A minibinder against a phage tail lysozyme domain-containing protein

The target, a phage tail lysozyme domain-containing protein from Alphaproteobacteria, had this sequence, possibly a single domain: MNSYSISWTKEYNGISSSKKINLSDGGKLSHYENSGNWKDSLGNYGTQRCFGTIQINPYKKIEDWKLFCEGMDQDRNNFVLEYFRNTDMEAGTGSYIFIDGTGKWKKFIGTKCNYAITYLDNAMFNFDKCKNN

The binder, a helical chain of 70 residues, started as: SFSLPGLTEEELAEFLKEAAETFMRSGFLKEFLPDLTGNKNVDAEAFEAFLNSDPSPMAVLERLEEIARQ

This is the structural model for those sequences.
Amino acid sequence: MNSYSISWTKEYNGISSSKKINLSDGGKLSHYENSGNWKDSLGNYGTQRCFGTIQINPYKKIEDWKLFCEGMDQDRNNFVLEYFRNTDMEAGTGSYIFIDGTGKWKKFIGTKCNYAITYLDNAMFNFDKCKNN
Amino acid sequence: SFSLPGLTEEELAEFLKEAAETFMRSGFLKEFLPDLTGNKNVDAEAFEAFLNSDPSPMAVLERLEEIARQ
């Protein structure tokens, strides 16, 4: 196994909200968003906001999930993340990939991270672990 | 059970344990804990003991969801 990647971590905490539309078949379409502050183990910090949609089928299973985030660091460089969720629980886990970035974040495009997230009411707590090439 | 791409079950369990410990340190679980009484939402000592018992990835997520739902 050849692993020369750099491992680093990120904490992203903030506030979440959602709005739901009930579908006639018993499923739901949810607009989900969160925003807050982050810091990482590389010495960066900043803000981030996320938004997307969640489609839940009549059997309470996540059928489709699209979430994107835009972050900004202390130097006003930006990155964009695309999320993939592996569970249908509120306290969940999954992965994301950097799909865009400016400045130092340009080299992060393609980087994959694993995330874990949990909630206290609408407060959101998120931890990521990432490996670069 | 479930998986994350590129992680073994052992690696996933370690990742979720690290996340849960981070949530404790960042104040998520401290915000739950009563200032003066210590017996409301989450017993930090019991949660730490749970994490040290090498729980499965699903067990960690279920425990966090229980905490989030109080």

The site lay mainly on the target's strands, around Asn114 to Leu120 and Phe125 to Lys131, with Glu11, Thr93 and nearby loops also contributing. Apart from that Glu11, every target residue named here is numbered above 70. The structures and effects described were all computed; no assay decided any outcome. Each design was compared with its parent sequence, the best found up to that point.

The first design changed leucine 7 to serine and phenylalanine 15 to methionine. Leu7 had grazed the target's Asn114, while Phe15, in helix 1, lay against Asn114, Tyr115, Ala116, Phe127 and Lys129. Predicted affinity turned out far lower, and no reliable pose emerged. Losing the broad aromatic ring is a plausible cause, though the serine may have contributed.

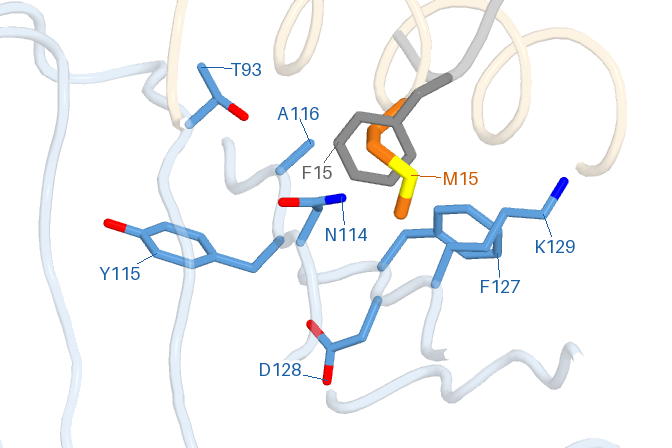
Phenylalanine 15 to methionine, overlaid on the parent pose near Tyr115, Phe127 and Lys129, with the old side chain gray, the new one orange and target residues blue. Here and below, any dashes link polar atoms that lie close in one sampled model; only those that persist from model to model count as bonds in the text.

In helix 4, leucine 64 to glutamate was paired with alanine 68 to valine. Leu64 had brushed the target's Thr118, and Ala68 rested on Tyr119. Set against the parent, the pair was predicted to be much worse. The binder could not be placed with confidence; the new charge or the branched valine, which suits helices poorly, may have disturbed it.

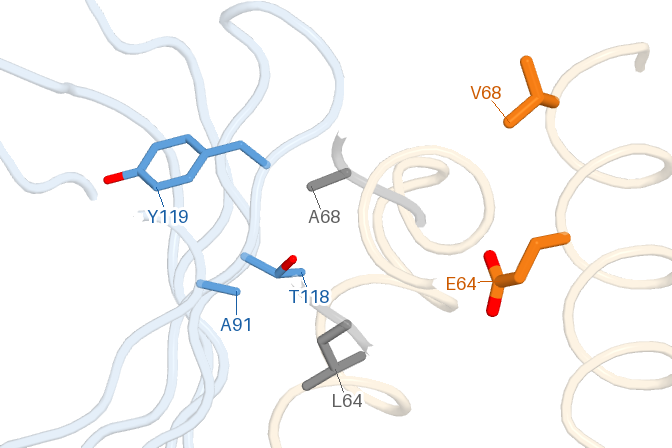
Leucine 64 to glutamate and alanine 68 to valine, overlaid on the parent pose near Thr118 and Tyr119.

Next, alanine 68 to methionine alone replaced the small residue beside the target's Tyr119. Introduced into this binder, it was a large improvement in predicted binding, and the design became the parent sequence. Met68 had no persistent target contact, but the pose shifted. The binder's Glu11 gained a salt bridge to Lys131, Glu31 a backbone hydrogen bond to Thr118, and Phe32 a contact with Ala116, while Phe23 left Asn126 and Leu61 left Met89. The benefit therefore seemed indirect, arising from a better seat on the strands.

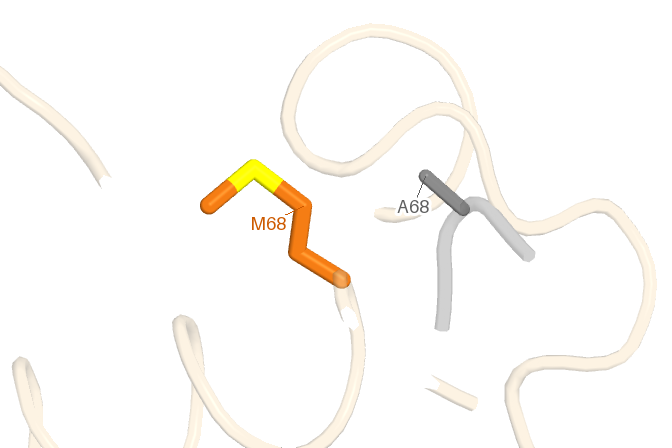
Alanine 68 to methionine, with the old binder overlaid on the new pose and no target residue within drawing range.

Leucine 4 to lysine altered a loop residue that lay against the target's Thr93, Gly94 and Asn114. The result was modelled as a poorer binder than its parent. Lys4 made no lasting contact, probably because its charged end favored solvent over the patch that leucine had covered.

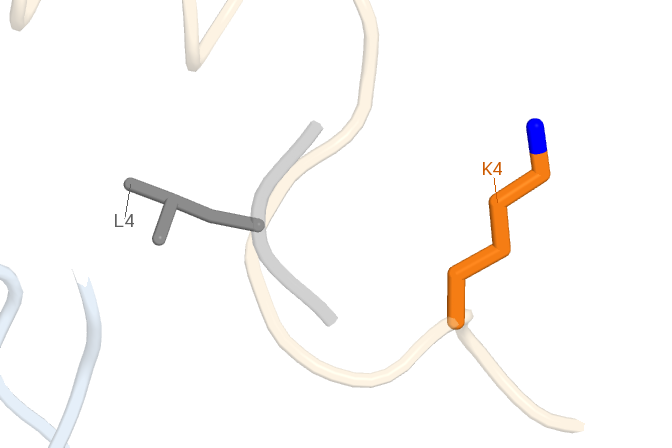
Leucine 4 to lysine, with the old binder overlaid on the new pose and no target residue nearby.

Alanine 19 to leucine came with phenylalanine 28 to methionine. The old residues had met the target's Phe127 and Phe125, respectively. The computed effect on affinity was strongly detrimental, leaving no dependable pose. Crowding at position 19 or loss of the aromatic pairing at 28 could each explain it.

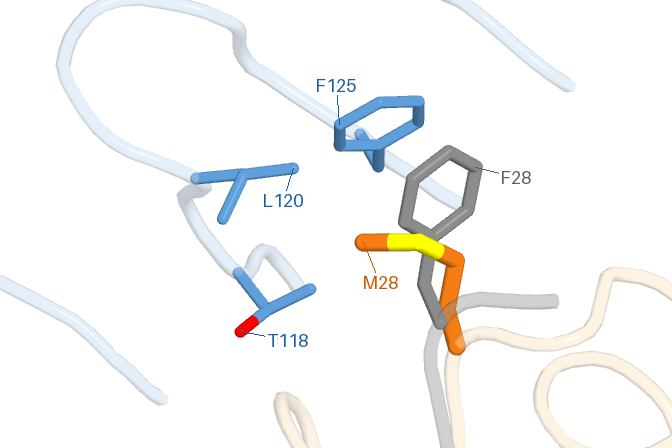
Phenylalanine 28 to methionine, with the target's Thr118, Leu120 and Phe125.

Another design combined alanine 19 to leucine, again beside Phe127, with leucine 36 to isoleucine, where the binder touched the target's Ala91. The predicted strength of binding shrank sharply, and the placement was again uncertain. Leu19 was common to both designs, suggesting little room at that position, although it was never tested alone.

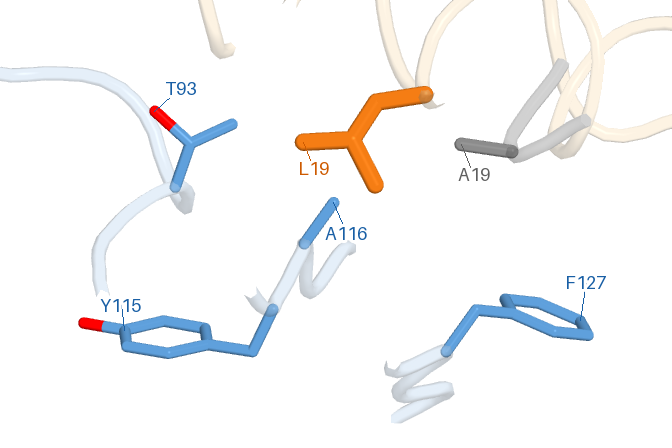
Alanine 19 to leucine, with the target's Tyr115, Ala116 and Phe127.

Serine 1 to asparagine changed the binder's first residue, which had no regular contact with the target. Predicted affinity came out far lower, with no trustworthy pose. The contacts offered no explanation.

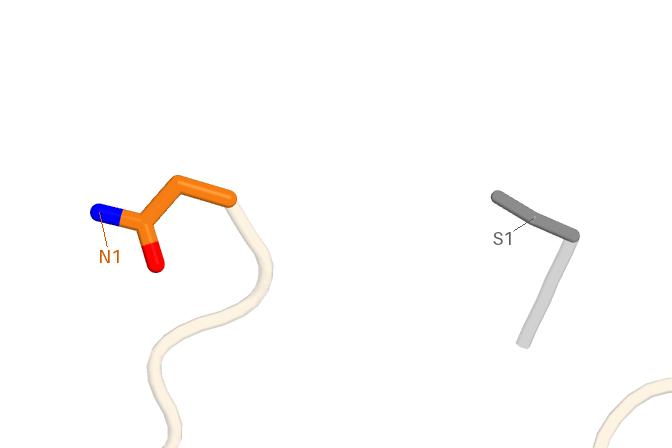
Serine 1 to asparagine, overlaid on the parent pose, with no target residue close enough to show.

Glutamate 11 to tyrosine replaced the binder's salt-bridge partner for the target's Lys131. Relative to the parent, the prediction was much worse. The pose moved, Tyr11 only skimmed Thr118, Leu4 left Thr93 and Gly94, and Phe32 lost its backbone hydrogen bond to Thr118. The charge pair had apparently helped keep the whole binder in register.

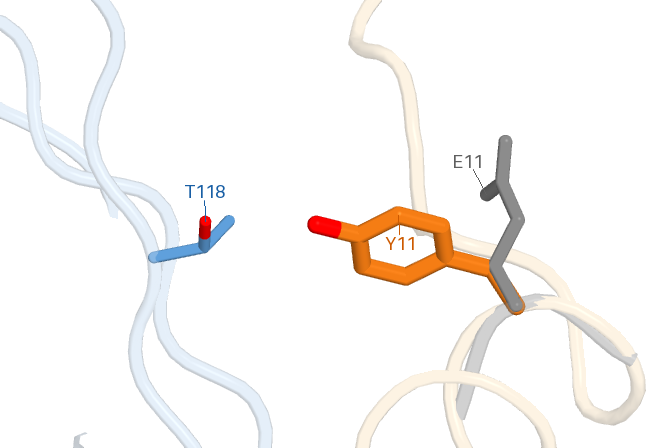
Glutamate 11 to tyrosine near the target's Thr118, with the old binder overlaid on the new pose.

Leucine 4 to serine accompanied glutamate 31 to valine. Leu4 had covered the target's Thr93, Gly94 and Asn114, and the Glu31 backbone had bonded to Thr118. Together they were a major setback for predicted binding. Val31 kept the backbone bond, and Ser4 formed a hydrogen bond to Asn114. As with lysine, a polar residue seemed a poor exchange for leucine's packing, though valine may have shared the blame.

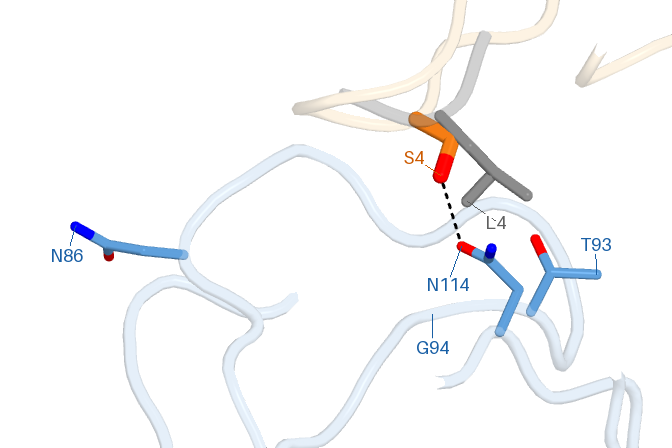
Leucine 4 to serine, with the target's Asn86, Thr93, Gly94 and Asn114.

Phenylalanine 23 to methionine changed a residue lodged among the target's Ala116, Thr118, Phe125 and Phe127. This design was expected to bind about as well as the parent, but did not replace it. Met23 reached only Thr118 and Phe125, so a flexible hydrophobic chain apparently sufficed here.

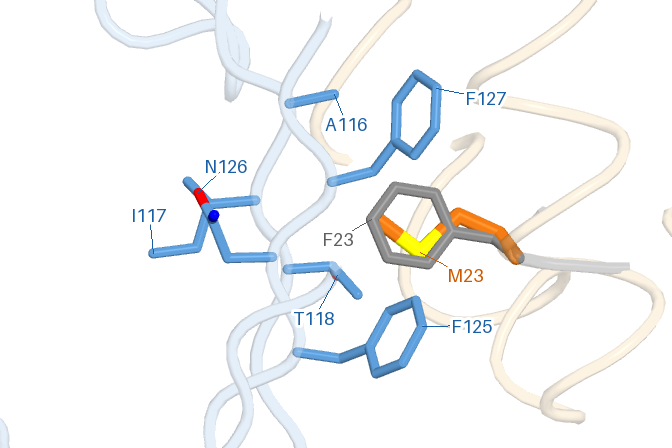
Phenylalanine 23 to methionine, with the target's Ala116, Thr118, Phe125 and Phe127.

Phenylalanine 2 to aspartate replaced a ring in only glancing contact with the target's Ala91. The predicted effect on affinity was detrimental. Asp2 found no stable partner, and Leu4 lost Thr93 and Asn114, suggesting that Phe2 had helped position the binder's opening loop.

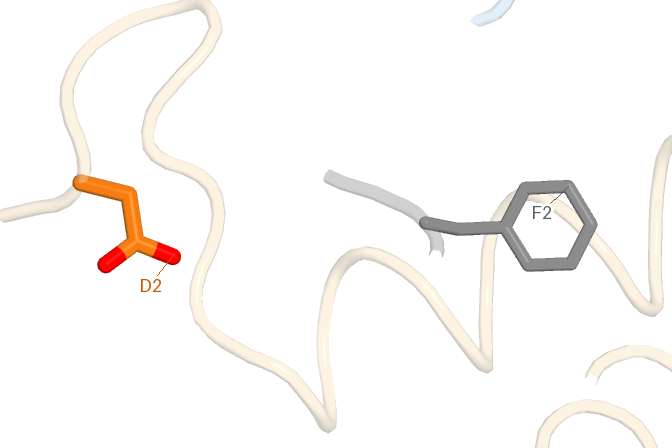
Phenylalanine 2 to aspartate, with the old binder overlaid on the new pose and no target residue in range.

Phenylalanine 15 to methionine was then joined by glutamate 18 to phenylalanine. Both old residues had lain against the target's Phe127 and Lys129, with Phe15 extending to Asn114 through Ala116 and Glu18 forming a salt bridge to Lys129. Modelled binding strength fell steeply, and no credible pose remained. This echoed the earlier Met15 design, but removal of the acid could also have mattered.

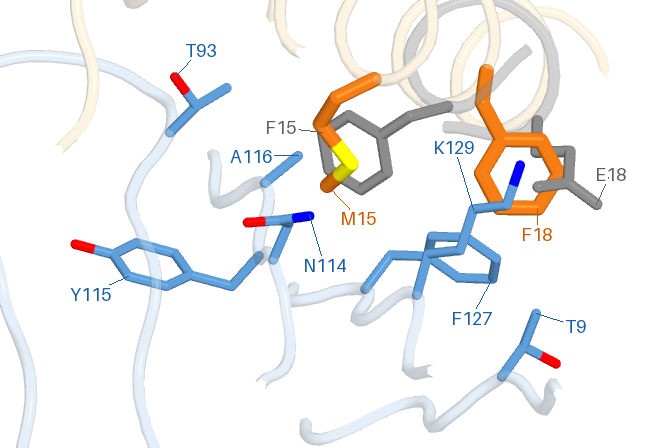
Phenylalanine 15 to methionine and glutamate 18 to phenylalanine, with the target's Tyr115, Phe127 and Lys129.

In helix 2, glutamate 31 to leucine was combined with phenylalanine 32 to leucine. Both backbones had bonded to the target's Thr118, and Phe32 also leaned on Ala116 and Thr118. Computed affinity turned out lower. Leu31 kept its bond and added packing against Thr118 and Leu120, and Phe23 regained Asn126, but Leu32 lost Ala116 and its backbone bond. The losses at position 32 may have outweighed the gains.

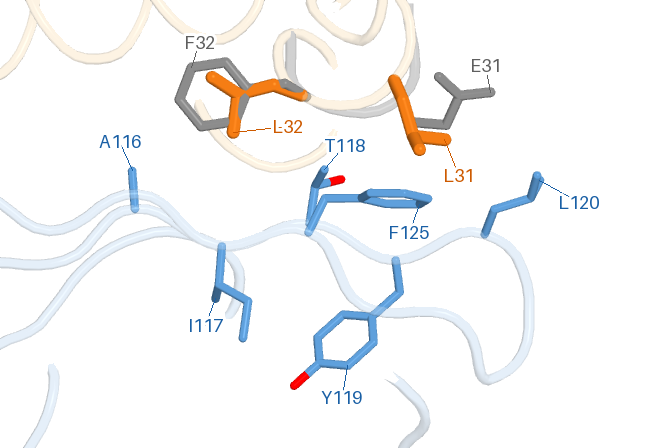
Glutamate 31 to leucine and phenylalanine 32 to leucine, with the target's Ala116, Thr118 and Leu120.

Phenylalanine 23 to tyrosine and phenylalanine 28 to glutamine altered the rings flanking the target's Phe125. Against the parent, this design was predicted to be far worse. It had no well-defined pose, perhaps because polar groups were costly to bury in this largely hydrophobic patch.

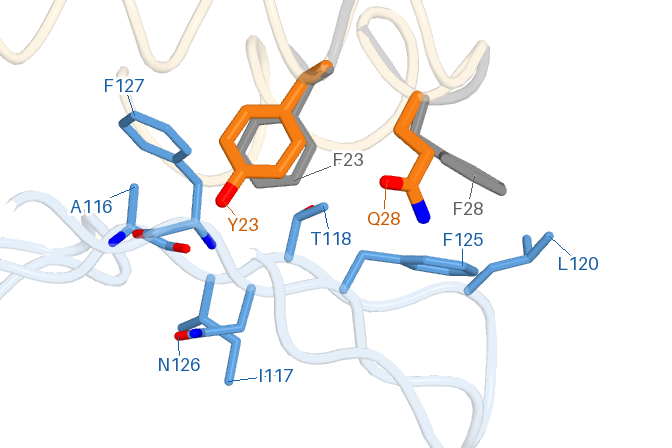
Phenylalanine 23 to tyrosine and phenylalanine 28 to glutamine, overlaid on the parent pose near Thr118, Phe125 and Phe127.

Threonine 22 to isoleucine, next to the target's Phe127, came with leucine 36 to valine, next to Ala91. The pair was a setback for predicted binding. Ile22 still met Phe127, whereas Val36 left Ala91 and only brushed Thr93. The shorter chain at 36 may have been responsible, but the substitutions were not separated.

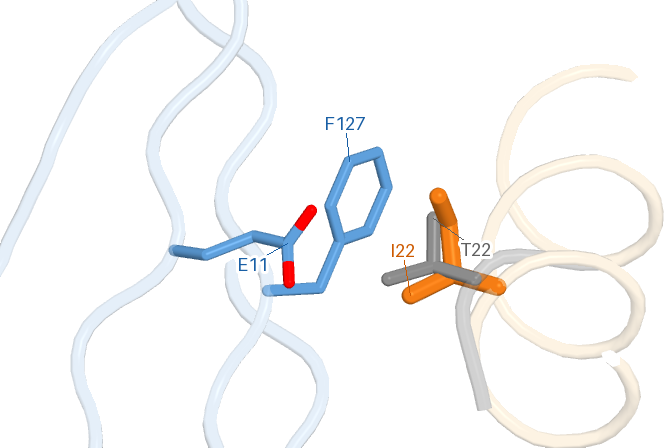
Threonine 22 to isoleucine, with the target's Glu11 and Phe127.

Phenylalanine 2 to glutamine was paired with phenylalanine 23 to serine. Phe2 had skimmed the target's Ala91, and Phe23 filled the space between Ala116, Thr118, Phe125 and Phe127. The design was modelled as a much poorer binder, without a settled pose. Serine probably left unfilled a space that methionine could occupy, and the opening loop may also have suffered.

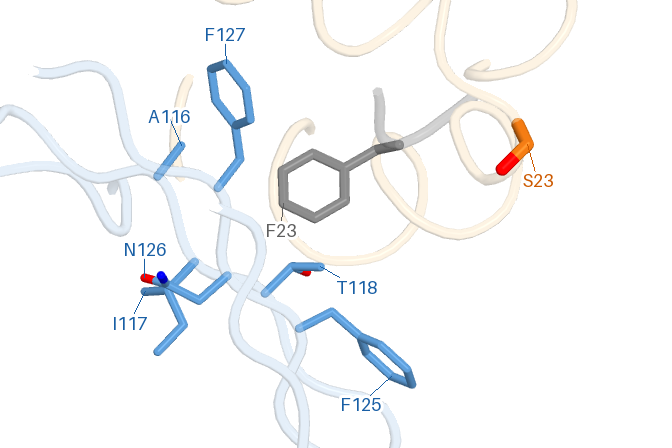
Phenylalanine 23 to serine, overlaid on the parent pose near Ala116, Thr118, Phe125 and Phe127.

Glutamate 18 to aspartate came with threonine 22 to histidine. Both old residues had touched the target's Phe127, and Glu18 also lay along Lys129 and formed a salt bridge with it. The predicted effect on affinity was beneficial, and this design became the parent sequence. Asp18 retained the bridge and the Phe127 contact, His22 spanned Phe127 and the target's Glu11, and the binder's Glu31 gained packing against Thr118. A polar ring plausibly suited a spot between aromatic and acidic residues, though neither substitution could be credited alone.

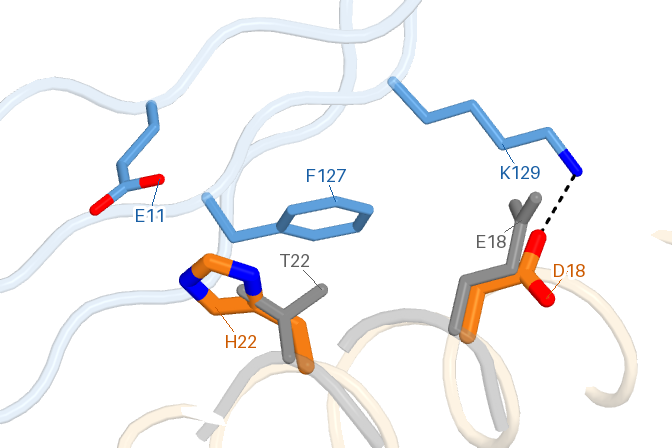
Glutamate 18 to aspartate and threonine 22 to histidine, with the target's Glu11, Phe127 and Lys129.

Leucine 7 to isoleucine and alanine 19 to serine changed residues resting on the target's Asn114 and Phe127, respectively. The predicted strength of binding shrank. Ser19 still met Phe127, but Ile7 only grazed Asn114, Leu4 lost Thr93, and Phe15 lost Phe127. Either conservative change may have loosened the neighboring packing.

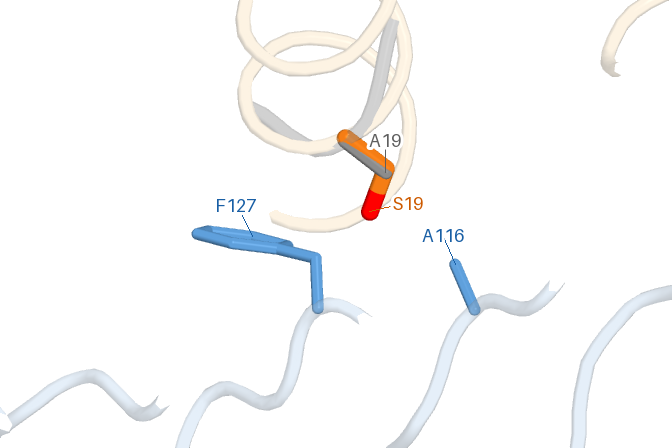
Alanine 19 to serine, with the target's Ala116 and Phe127.

The best design overall carried alanine 68 to methionine, glutamate 18 to aspartate and threonine 22 to histidine. It was predicted to bind far better than the starting binder, through a confidently modelled interface. Its sequence was: SFSLPGLTEEELAEFLKDAAEHFMRSGFLKEFLPDLTGNKNVDAEAFEAFLNSDPSPMAVLERLEEIMRQ

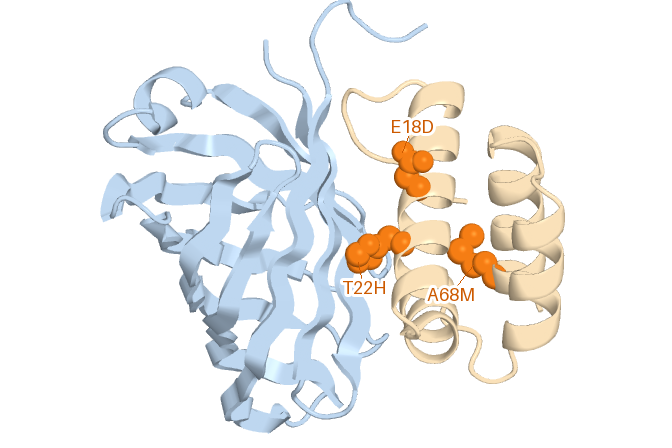
The final complex, with the target pale blue, the binder pale orange and side chains that differ from the start as orange spheres.

The predictions favored a hydrophobic face laid across the target's strands: leucines at binder positions 4 and 7 near Asn114, Phe15 and a small Ala19 against Phe127, phenylalanine or methionine at 23, Phe28 against Phe125, and Phe32 over Ala116. Around it they favored acids at 11 and 18 for Lys131 and Lys129, histidine at 22, and hydrogen bonds to Thr118 from Asp35 and the backbones of 31 and 32. Met68 and Phe2 appeared to help indirectly. Designs fared worse when they made the hydrophobic positions polar, enlarged position 19 or removed either acid, although much of that evidence came from paired substitutions.